# Antibody Fv variants against a bacterial H-type lectin domain-containing protein

Target, a bacterial H-type lectin domain-containing protein: MKKAFLSIVVLLFAYSLSYGQVQVQSGTFFYSKDSQNYTLHANQGKRMVEYEITFPKPFDKKPKVILMPSLIDAERATQVRYNIKASGVSRDGFVLLAEVWGDTQFNSIGGFWLAHTEE

Starting Fv, with heavy (H:) and light (L:) chains each numbered sequentially: VH: EVQLVESGGGLVQPGRSLRLSCTASGFKVVRYRMSWVRQAPGKGLEWVAEISPEDDDPHTEYAESVKGRFTISRDDSKSIVYLQMNSLRTEDTALYYCTRPESESIPGGRDQIQGMGVWGKGTTVTVSS VL: DIQMTQSPSSVSASVGDRVTITCRASQSIGGNLNWYQQKPGKAPKLLIYAASNLASGVPSRFSGSGSGTDFTLTISSLQPEDFASYFCQQYYSDVYTFGGGTKVEME

Folding the sequences together gives this model.
């Protein structure tokens, strides 16, 4: 009985160790025309900004990143032509790429990011 | 410290191949839009190729003069950017620079400037019969 | 490809002179223009990005202006270290192009 119980406990512990834990981190982002490097508020042509976001704690493996824009402060008479995405993803961060074109003028952009290791 | 060091240049005959390497330190190459720029002796600057900061299936772009012959790639684990140069021609003779955007610290990370702010010293490629 | 026409090809000037270099794009590029300085035997250095923004550490005597097709780099009072070649570069297209360069040399 004692040997069988110990064997079961060891197997359950080993089984638990084989299931990795899902890691999740989230945060916010906000960029505006008040930054010297911000060009999305100009009113003509292709414009792009790239911002590196560092995770508060590195993940154990490369996460997936979801961006959720929630603030678009556009000029009154602008078209809305844009793409905002995560790129350059690693265990310790990613690059937020925001691109606009045409006469699109965004005075600021903001929102949330979510990073996770769920397969 | 942020550094770029190019290597792999040399003298080759027309029609042959050469691979350039750009070893990066002080940053992760997957995070930056990396480029190759060349300068023929006594001439101006010519952009050659770019690789985007995407980790899966990065976008690549090429100058028309090298499209189909040159391939940019990277090994993020080794922090190296490559330029594979096939079917070399005498007009490919140049000093080849590896470049990266300049960046500066901001709350929560860094911003990147759309401009080639970090350059290596270059590696010389001479294509001659 | 977007052609960048830079003029003049060279300028002879003295310390203290105001120097103006122009760059013209074959189509509108908005403000998607950079300026670089290159000294002999050295790698290029970014001076101006997005047509008018000074790169870090660049002296305020340098300025950039323009939008669309016509762009200007100005050195308000030339210093000895400013004798160099200057290049414009567009990044509106996915295929970047440089101007032919302007050499600023001591008269």
């Amino acid at each position: 009985m004692k040997k069988a119980f110990l064997s079961i406990v060891v197997l359950l512990f080993a089984y638990s160790l084989s299931y990795g834990q899902v890691q999740v981190q989230s945060g916010t982002f906000f960029y505006s025309k008040d930054s010297q490097n911000y060009t999305l508020h100009a009113n003509q042509g292709k414009r792009m900004v790239e911002y590196e976001i560092t995770f508060p704690k590195p993940f154990d493996k490369k996460p997936k990143v979801i961006l959720m824009p929630s603030l678009i402060d556009a000029e009154r008479a602008t078209q809305v032509r844009y793409n905002i995405k995560a790129s350059g993803v690693s265990r310790d961060g990613f690059v937020l790429l925001a691109e606009v074109w045409g006469d699109t003028q965004f005075n600021s952009i903001g929102g949330f990011w979510l990073a996770h290791t769920e397969e | 410290e942020v550094q770029l060091v190019e290597s792999g240049g040399g003298l080759v005959q027309p029609g042959r191949s050469l691979r350039l390497s750009c070893t990066a330190s002080g940053f992760k190459v997957v995070r930056y839009r990396m480029s190759w720029v060349r300068q023929a002796p006594g001439k101006g600057l010519e952009w050659v190729a770019e690789i985007s900061p995407e980790d899966d299936d990065p976008h690549t772009e090429y100058a028309e003069s090298v499209k189909g012959r040159f391939t940019i790639s990277r090994d993020d684990s080794k922090s190296i950017v490559y330029l594979q140069m096939n079917s070399l021609r005498t007009e490919d003779t140049a000093l080849y620079y590896c470049t990266r955007p300049e960046s500066e610290s901001i709350p929560g990370g860094r911003d990147q400037i759309q401009g080639m702010g970090v350059w290596g010293k270059g590696t010389t490629v001479t294509v001659s019969s | 490809d977007i052609q960048m026409t830079q003029s003049p090809s060279s300028v002879s000037a003295s310390v203290g002179d105001r120097v103006t270099i122009t760059c013209r794009a074959s189509q509108s590029i908005g403000g998607n223009l950079n300026w670089y300085q290159q000294k002999p035997g050295k790698a290029p250095k970014l001076l101006i990005y997005a047509a008018s923004n000074l790169a870090s550490g660049v002296p305020s005597r340098f300025s950039g202006s323009g939008s669309g097709t016509d762009f200007t780099l100005t050195i308000s009072s030339l210093q000895p270290e400013d004798f160099a070649s200057y290049f414009c570069q567009q990044y509106y297209s996915d295929v970047y192009t440089f101007g032919g360069g302007t050499k600023v040399e001591m008269e």

All structures and binding effects described here come from a prediction model, not from experiments.

## The heavy-chain loops and their light-chain flank

Step 1 applies H:P58D, H:R110N and L:Y92N to the starting design, the initial reference, and predicted affinity falls sharply. In the reference, H:R110 pairs its backbone with target E52 and rests against that residue, L:Y92 lies against target G45, and H:P58 has no stable partner. The variant cannot be placed reliably on the target, and the cost cannot be divided among the swaps.

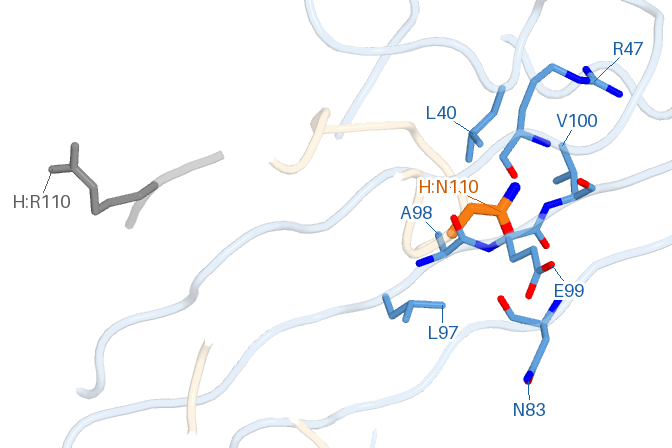
H:R110N overlaid on the reference pose near target R47, N83, L97 and E99, with the old side chain gray, the new one orange and target residues blue. These views use one predicted model apiece and draw its polar contacts as dashes; the description keeps to bonds found in a majority of the models.

Step 2 combines H:R31E, H:Q114Y and L:N53M, and is computed to be strongly unfavorable. H:R31 forms salt bridges with target E52 and D92 and hydrogen bonds with target S90 and the backbones of G88 and G93. H:Q114 only grazes target M48, while L:N53 leans on target Q36. No dependable structure emerges, but a glutamate between two acids is the likeliest problem.

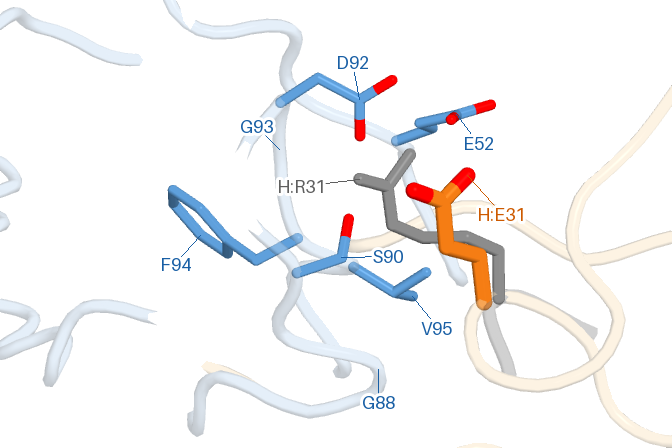
H:R31E on the reference pose, among target E52, G88, S90, D92 and G93.

Step 3 makes H:R110S alone, and the variant is predicted to bind worse. Its position on the target is uncertain. Serine could in principle keep the backbone hydrogen bond to target E52, so the loss suggests that the arginine side chain matters, through its packing, its charge or both.

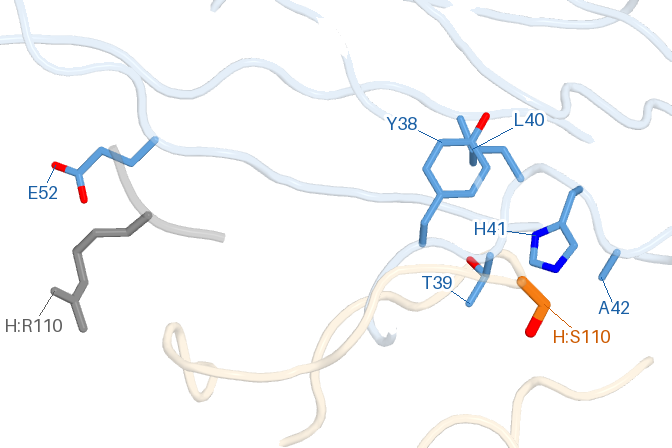
H:R110S on the reference pose, with target Y38, L40, H41 and E52.

Step 4 introduces H:D55S, H:D111S and L:Y49D, and predicted affinity rises. All three carry forward into the new reference. H:S111 keeps the aspartate's hydrogen bond to target N37 and its packing against target Y51, and adds a bond to the backbone of target Q36. The other swaps remove contacts: H:S55 gives up a salt bridge to target K62 and a bond to the backbone of V89, and L:D49 loses the tyrosine's hold on target Q36 and N37. Elsewhere, H:Y32 meets target E52, and H:E104 and H:I106 reach target Q36. The contacts point toward H:S111, though this step does not isolate it.

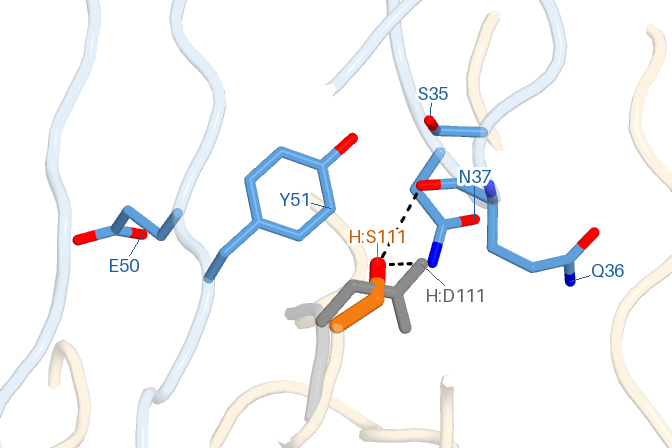
H:D111S beside target S35, Q36, N37, E50 and Y51.

Step 5, H:S55R, is predicted to be very harmful. The serine only brushes target K62, G88 and V89, and the arginine variant has no reliable placement. A long, positive side chain may crowd this loop and repel target K62, which would fit with both aspartate and serine being accommodated here.

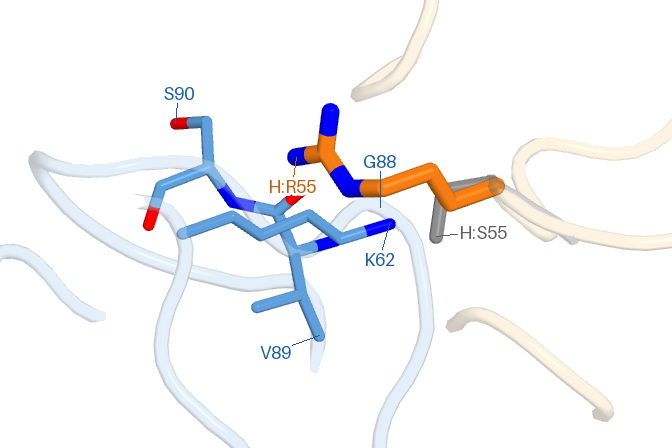
H:S55R on the reference pose, facing target K62, G88, V89 and S90.

Step 6 brings together H:S111D, H:Q112H and H:Q114V, and predicted affinity falls steeply. In the reference, H:S111 bonds to target Q36 and N37, H:Q112 pairs backbones with target E50, and H:Q114 skims target M48. The variant yields no trustworthy complex. The returning aspartate may be responsible, but its two neighbors change with it.

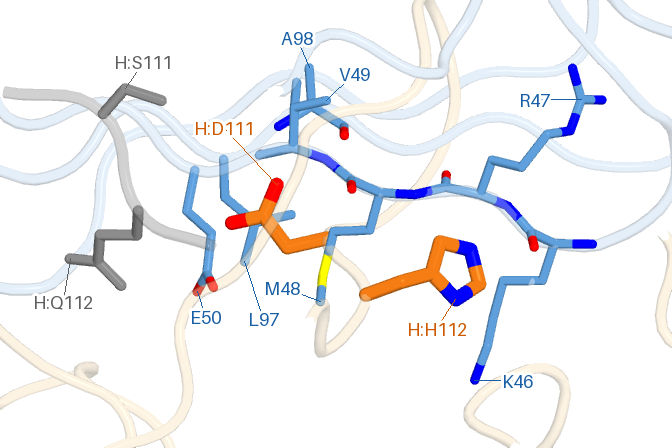
H:S111D and H:Q112H on the reference pose, with target M48, V49 and E50.

## CDR-L3 and CDR-H1

In step 7, the single swap L:D94S is predicted to be highly deleterious. The aspartate forms a salt bridge with target K46, and without it the model cannot settle on a binding mode. Serine is still polar but is shorter and uncharged, so this charge pair appears to be an important anchor for the light chain.

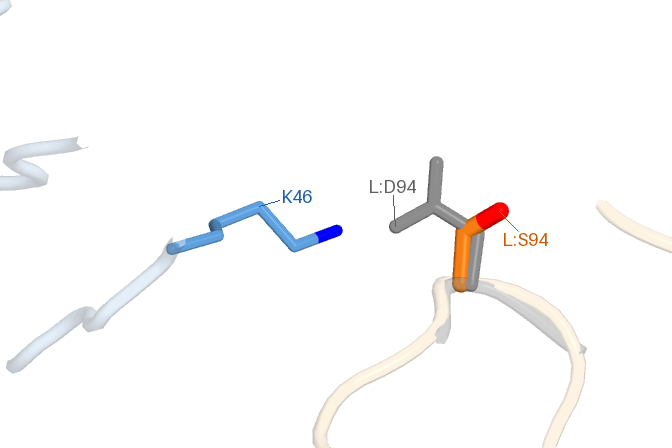
L:D94S on the reference pose, opposite target K46.

Step 8 changes CDR-H1 with H:K28H, H:V30S and H:R31K, and the result is predicted to bind worse. H:K31 retains the salt bridge to target D92 and the hydrogen bonds to target G88, S90 and G93. It lies against target E52 and V95, however, where arginine covers G88, G93, F94 and V95. H:S30 all but loses the valine's contact with target G88, H:H28 hydrogen-bonds to target D92 in place of packing against it, and H:Y32 lets go of target E52. With most polar bonds intact, poorer packing is a plausible cause: lysine lacks arginine's broad, flat end group.

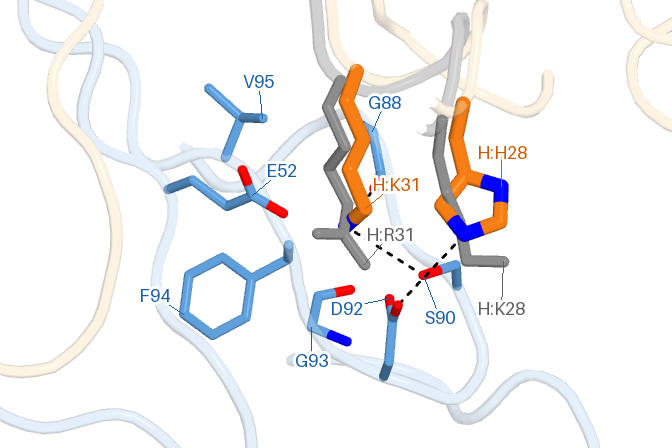
H:R31K and H:K28H with target E52, G88, S90, D92, F94 and V95.

## The target strand around E50 and Y51

Step 9 tests H:Q112Y, which is predicted to be beneficial and joins the reference. The backbone hydrogen bond to target E50 persists, and where glutamine rests on E50 alone, tyrosine spreads over target E50, Y51, E52 and V95. H:G108 gains a backbone bond to target T54 and H:R31 settles against target E52, while H:Y32 leaves E52 and H:E104 loses its bond to target Q36. The ring probably helps by covering more of the strand surface while preserving the main-chain pairing.

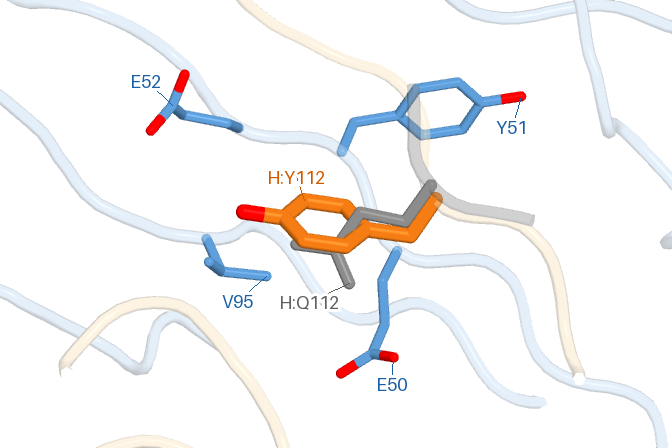
H:Q112Y against target E50, Y51, E52 and V95.

Step 10 makes H:S111D by itself, and predicted affinity falls a long way. Both residues bond to target N37 and touch target Y51, so their own contacts do not explain the difference. Nearby, H:I106 loses target Q36 and H:Y112 loses target Y51, although H:S55 gains a bond to target K62. A larger, charged group may be costly to bury beside this acidic strand and may displace its neighbors. The result supports H:S111 as a contributor in step 4.

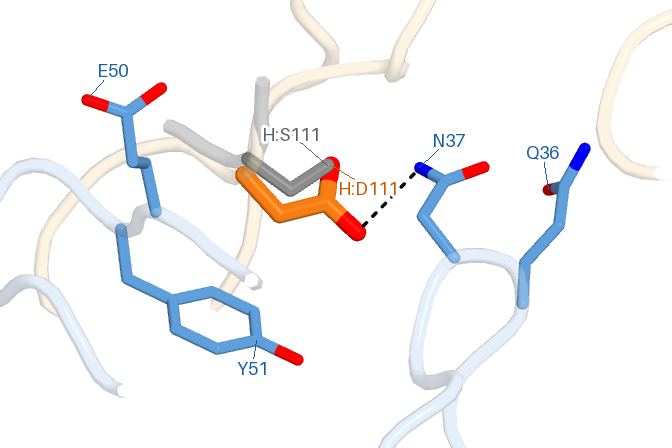
H:S111D beside target Q36, N37, E50 and Y51.

Step 11, with H:V30Q, H:R33E and H:I106V, is computed to be very unfavorable. H:R33 lies on target M48 and forms a salt bridge with target E50, H:V30 touches target G88, and H:I106 touches target Q36 and Y51. The new contacts are too uncertain to read. Charge reversal opposite E50 is the natural suspect, though it is not tested separately.

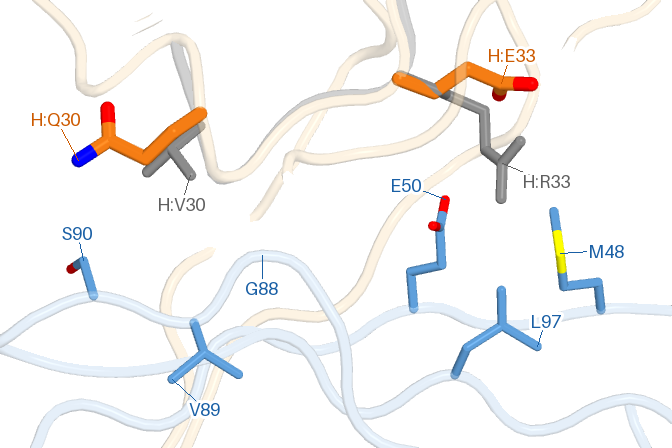
H:R33E and H:V30Q on the reference pose, with target M48, E50, G88 and S90.

Step 12 makes H:R110K, H:Y112T and H:I113V, a set predicted to be harmful. The backbone bonds to target E52 and E50 both survive, but H:K110 no longer packs against E52 and H:T112 loses all of the ring's packing. Closer contact between H:V113 and target N37, and between H:E104 and target Q36, does not compensate. Backbone pairing seems to supply only part of what this strand offers.

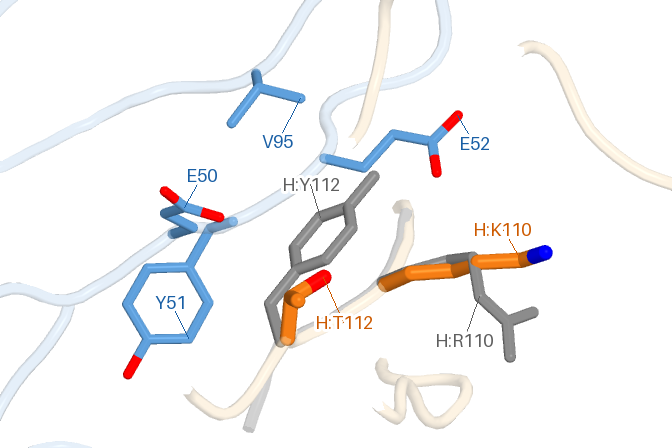
H:Y112T and H:R110K with target E50, Y51, E52 and V95.

With H:R110Y in step 13, the Fv is predicted to bind worse. Tyrosine keeps the backbone pairing with target E52 and adds another hydrogen bond to it through the main chain, but loses arginine's packing. Small gains appear at target Q36, T54 and S87, while H:Q114 loses its bond to the backbone of target M48. As with serine, the inference is that a neutral side chain suits this glutamate less well than arginine does.

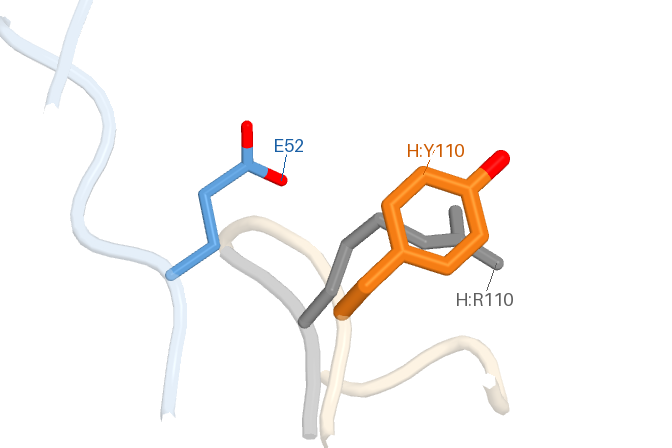
H:R110Y next to target E52.

Step 14 combines H:G109S, H:R110K and H:Y112E, and predicted affinity falls drastically. H:G109 makes only glancing contact with target E52 and T54, whereas the other two positions pair with the strand and pack against it. The model finds no convincing arrangement for the variant. Replacing a ring with a negative charge between target E50 and E52 could explain why this fares worse than step 12, which shares the lysine.

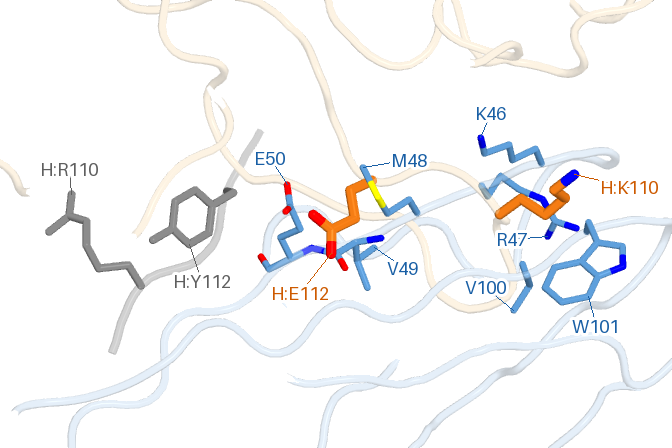
H:Y112E and H:R110K on the reference pose, with target R47, M48, V49 and E50.

## CDR-H1 and the length of CDR-H3

Step 15 introduces H:K28D, H:E104N and H:Q114G, together predicted to be strongly deleterious. Each alters a polar contact in the reference: the H:K28 salt bridge to target D92, the H:E104 bond to target N37, and the H:Q114 bond to the backbone of target M48. With no reliable complex, repulsion from D92 and a loop loosened by glycine both remain possible causes.

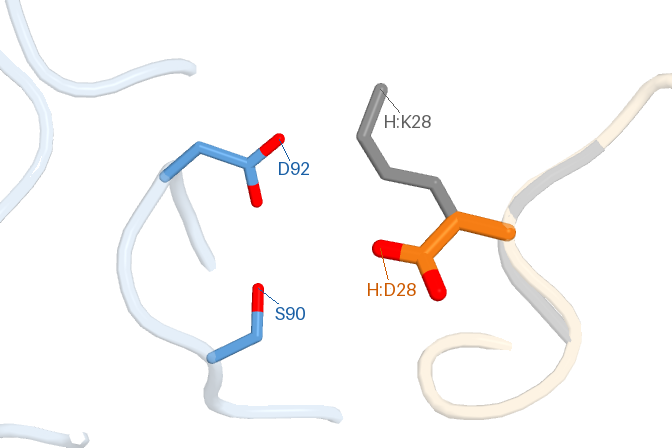
H:K28D on the reference pose, near target S90 and D92.

Step 16, with H:V30I, H:E104Q and L:D49Y, is predicted to be neutral, and the reference stays unchanged. H:I30 rests on target G88 as valine does, and H:Q104 keeps the bond to target N37. The restored L:Y49 also bonds to N37, while H:Q114 trades its hydrogen bond to target M48 for packing. Unless opposing effects cancel, neither H:E104 nor L:D49 needs its charge.

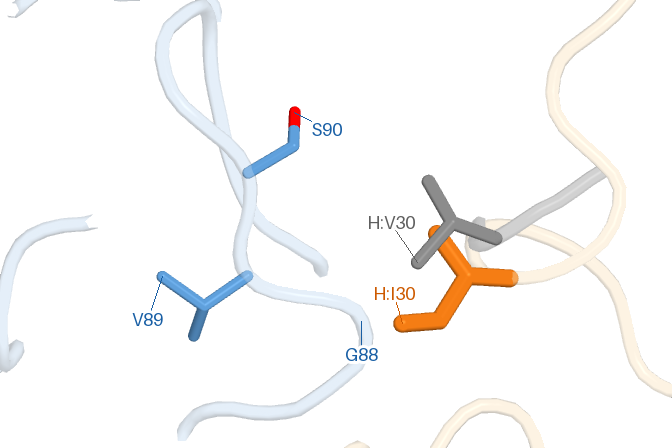
H:V30I beside target G88, V89 and S90.

Step 17, H:R110P, is computed to be severely unfavorable. The reference arginine both pairs with and packs against target E52, and the proline variant cannot be docked with confidence. Proline has no backbone amide hydrogen and restricts the main chain, so it probably disrupts the pairing as well as removing the arginine. That would fit a larger penalty than serine or tyrosine incurs.

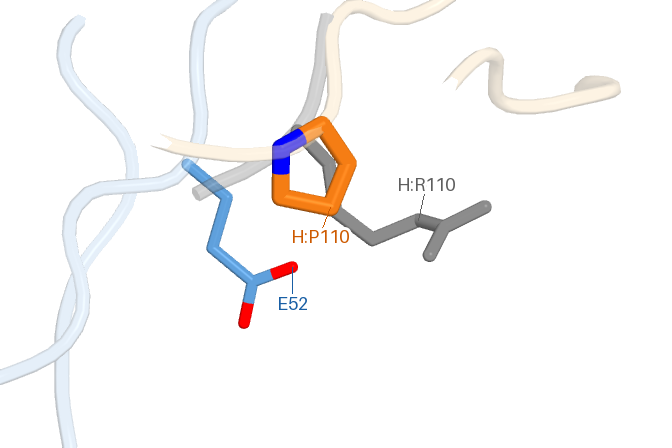
H:R110P on the reference pose, next to target E52.

## The whole interface

The best design overall is the reference from step 9, which carries H:D55S, H:D111S, H:Q112Y and L:Y49D. It is predicted to bind far better than the starting Fv, and its interface is modelled with moderate confidence.

Its sequence: VH: EVQLVESGGGLVQPGRSLRLSCTASGFKVVRYRMSWVRQAPGKGLEWVAEISPESDDPHTEYAESVKGRFTISRDDSKSIVYLQMNSLRTEDTALYYCTRPESESIPGGRSYIQGMGVWGKGTTVTVSS VL: DIQMTQSPSSVSASVGDRVTITCRASQSIGGNLNWYQQKPGKAPKLLIDAASNLASGVPSRFSGSGSGTDFTLTISSLQPEDFASYFCQQYYSDVYTFGGGTKVEME

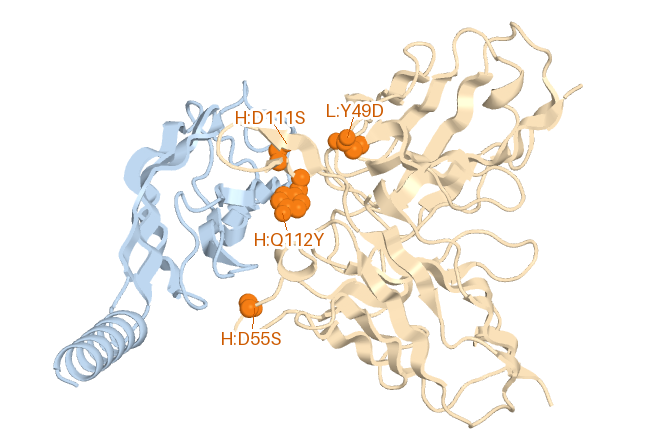
The whole final complex, with the target pale blue, the binder pale orange and side chains that differ from the start shown as orange spheres.

The predictions favor a CDR-H3 that runs along the target strand, with H:G108, H:R110 and H:Y112 pairing backbones with target T54, E52 and E50. On that scaffold they favor arginine at H:110, a small, neutral serine at H:111, and a tyrosine at H:112 broad enough to reach target Y51 and V95. Single swaps support all three choices, as well as the aspartate at L:94 opposite target K46.

Around this core, the predictions favor positive side chains facing the target's acids: H:R31 between E52 and D92, H:R33 at E50 and H:K28 at D92. That evidence is less direct, because it comes from combined swaps. There appears to be room for valine or isoleucine at H:30, glutamate or glutamine at H:104, and aspartate or tyrosine at L:49.

The changes to avoid, on these predictions, are acids facing target E50, E52 or D92, aspartate at H:111, arginine at H:55 near target K62, and proline at H:110. Swaps that keep the hydrogen bonds but give up side-chain packing also tend to lower predicted affinity.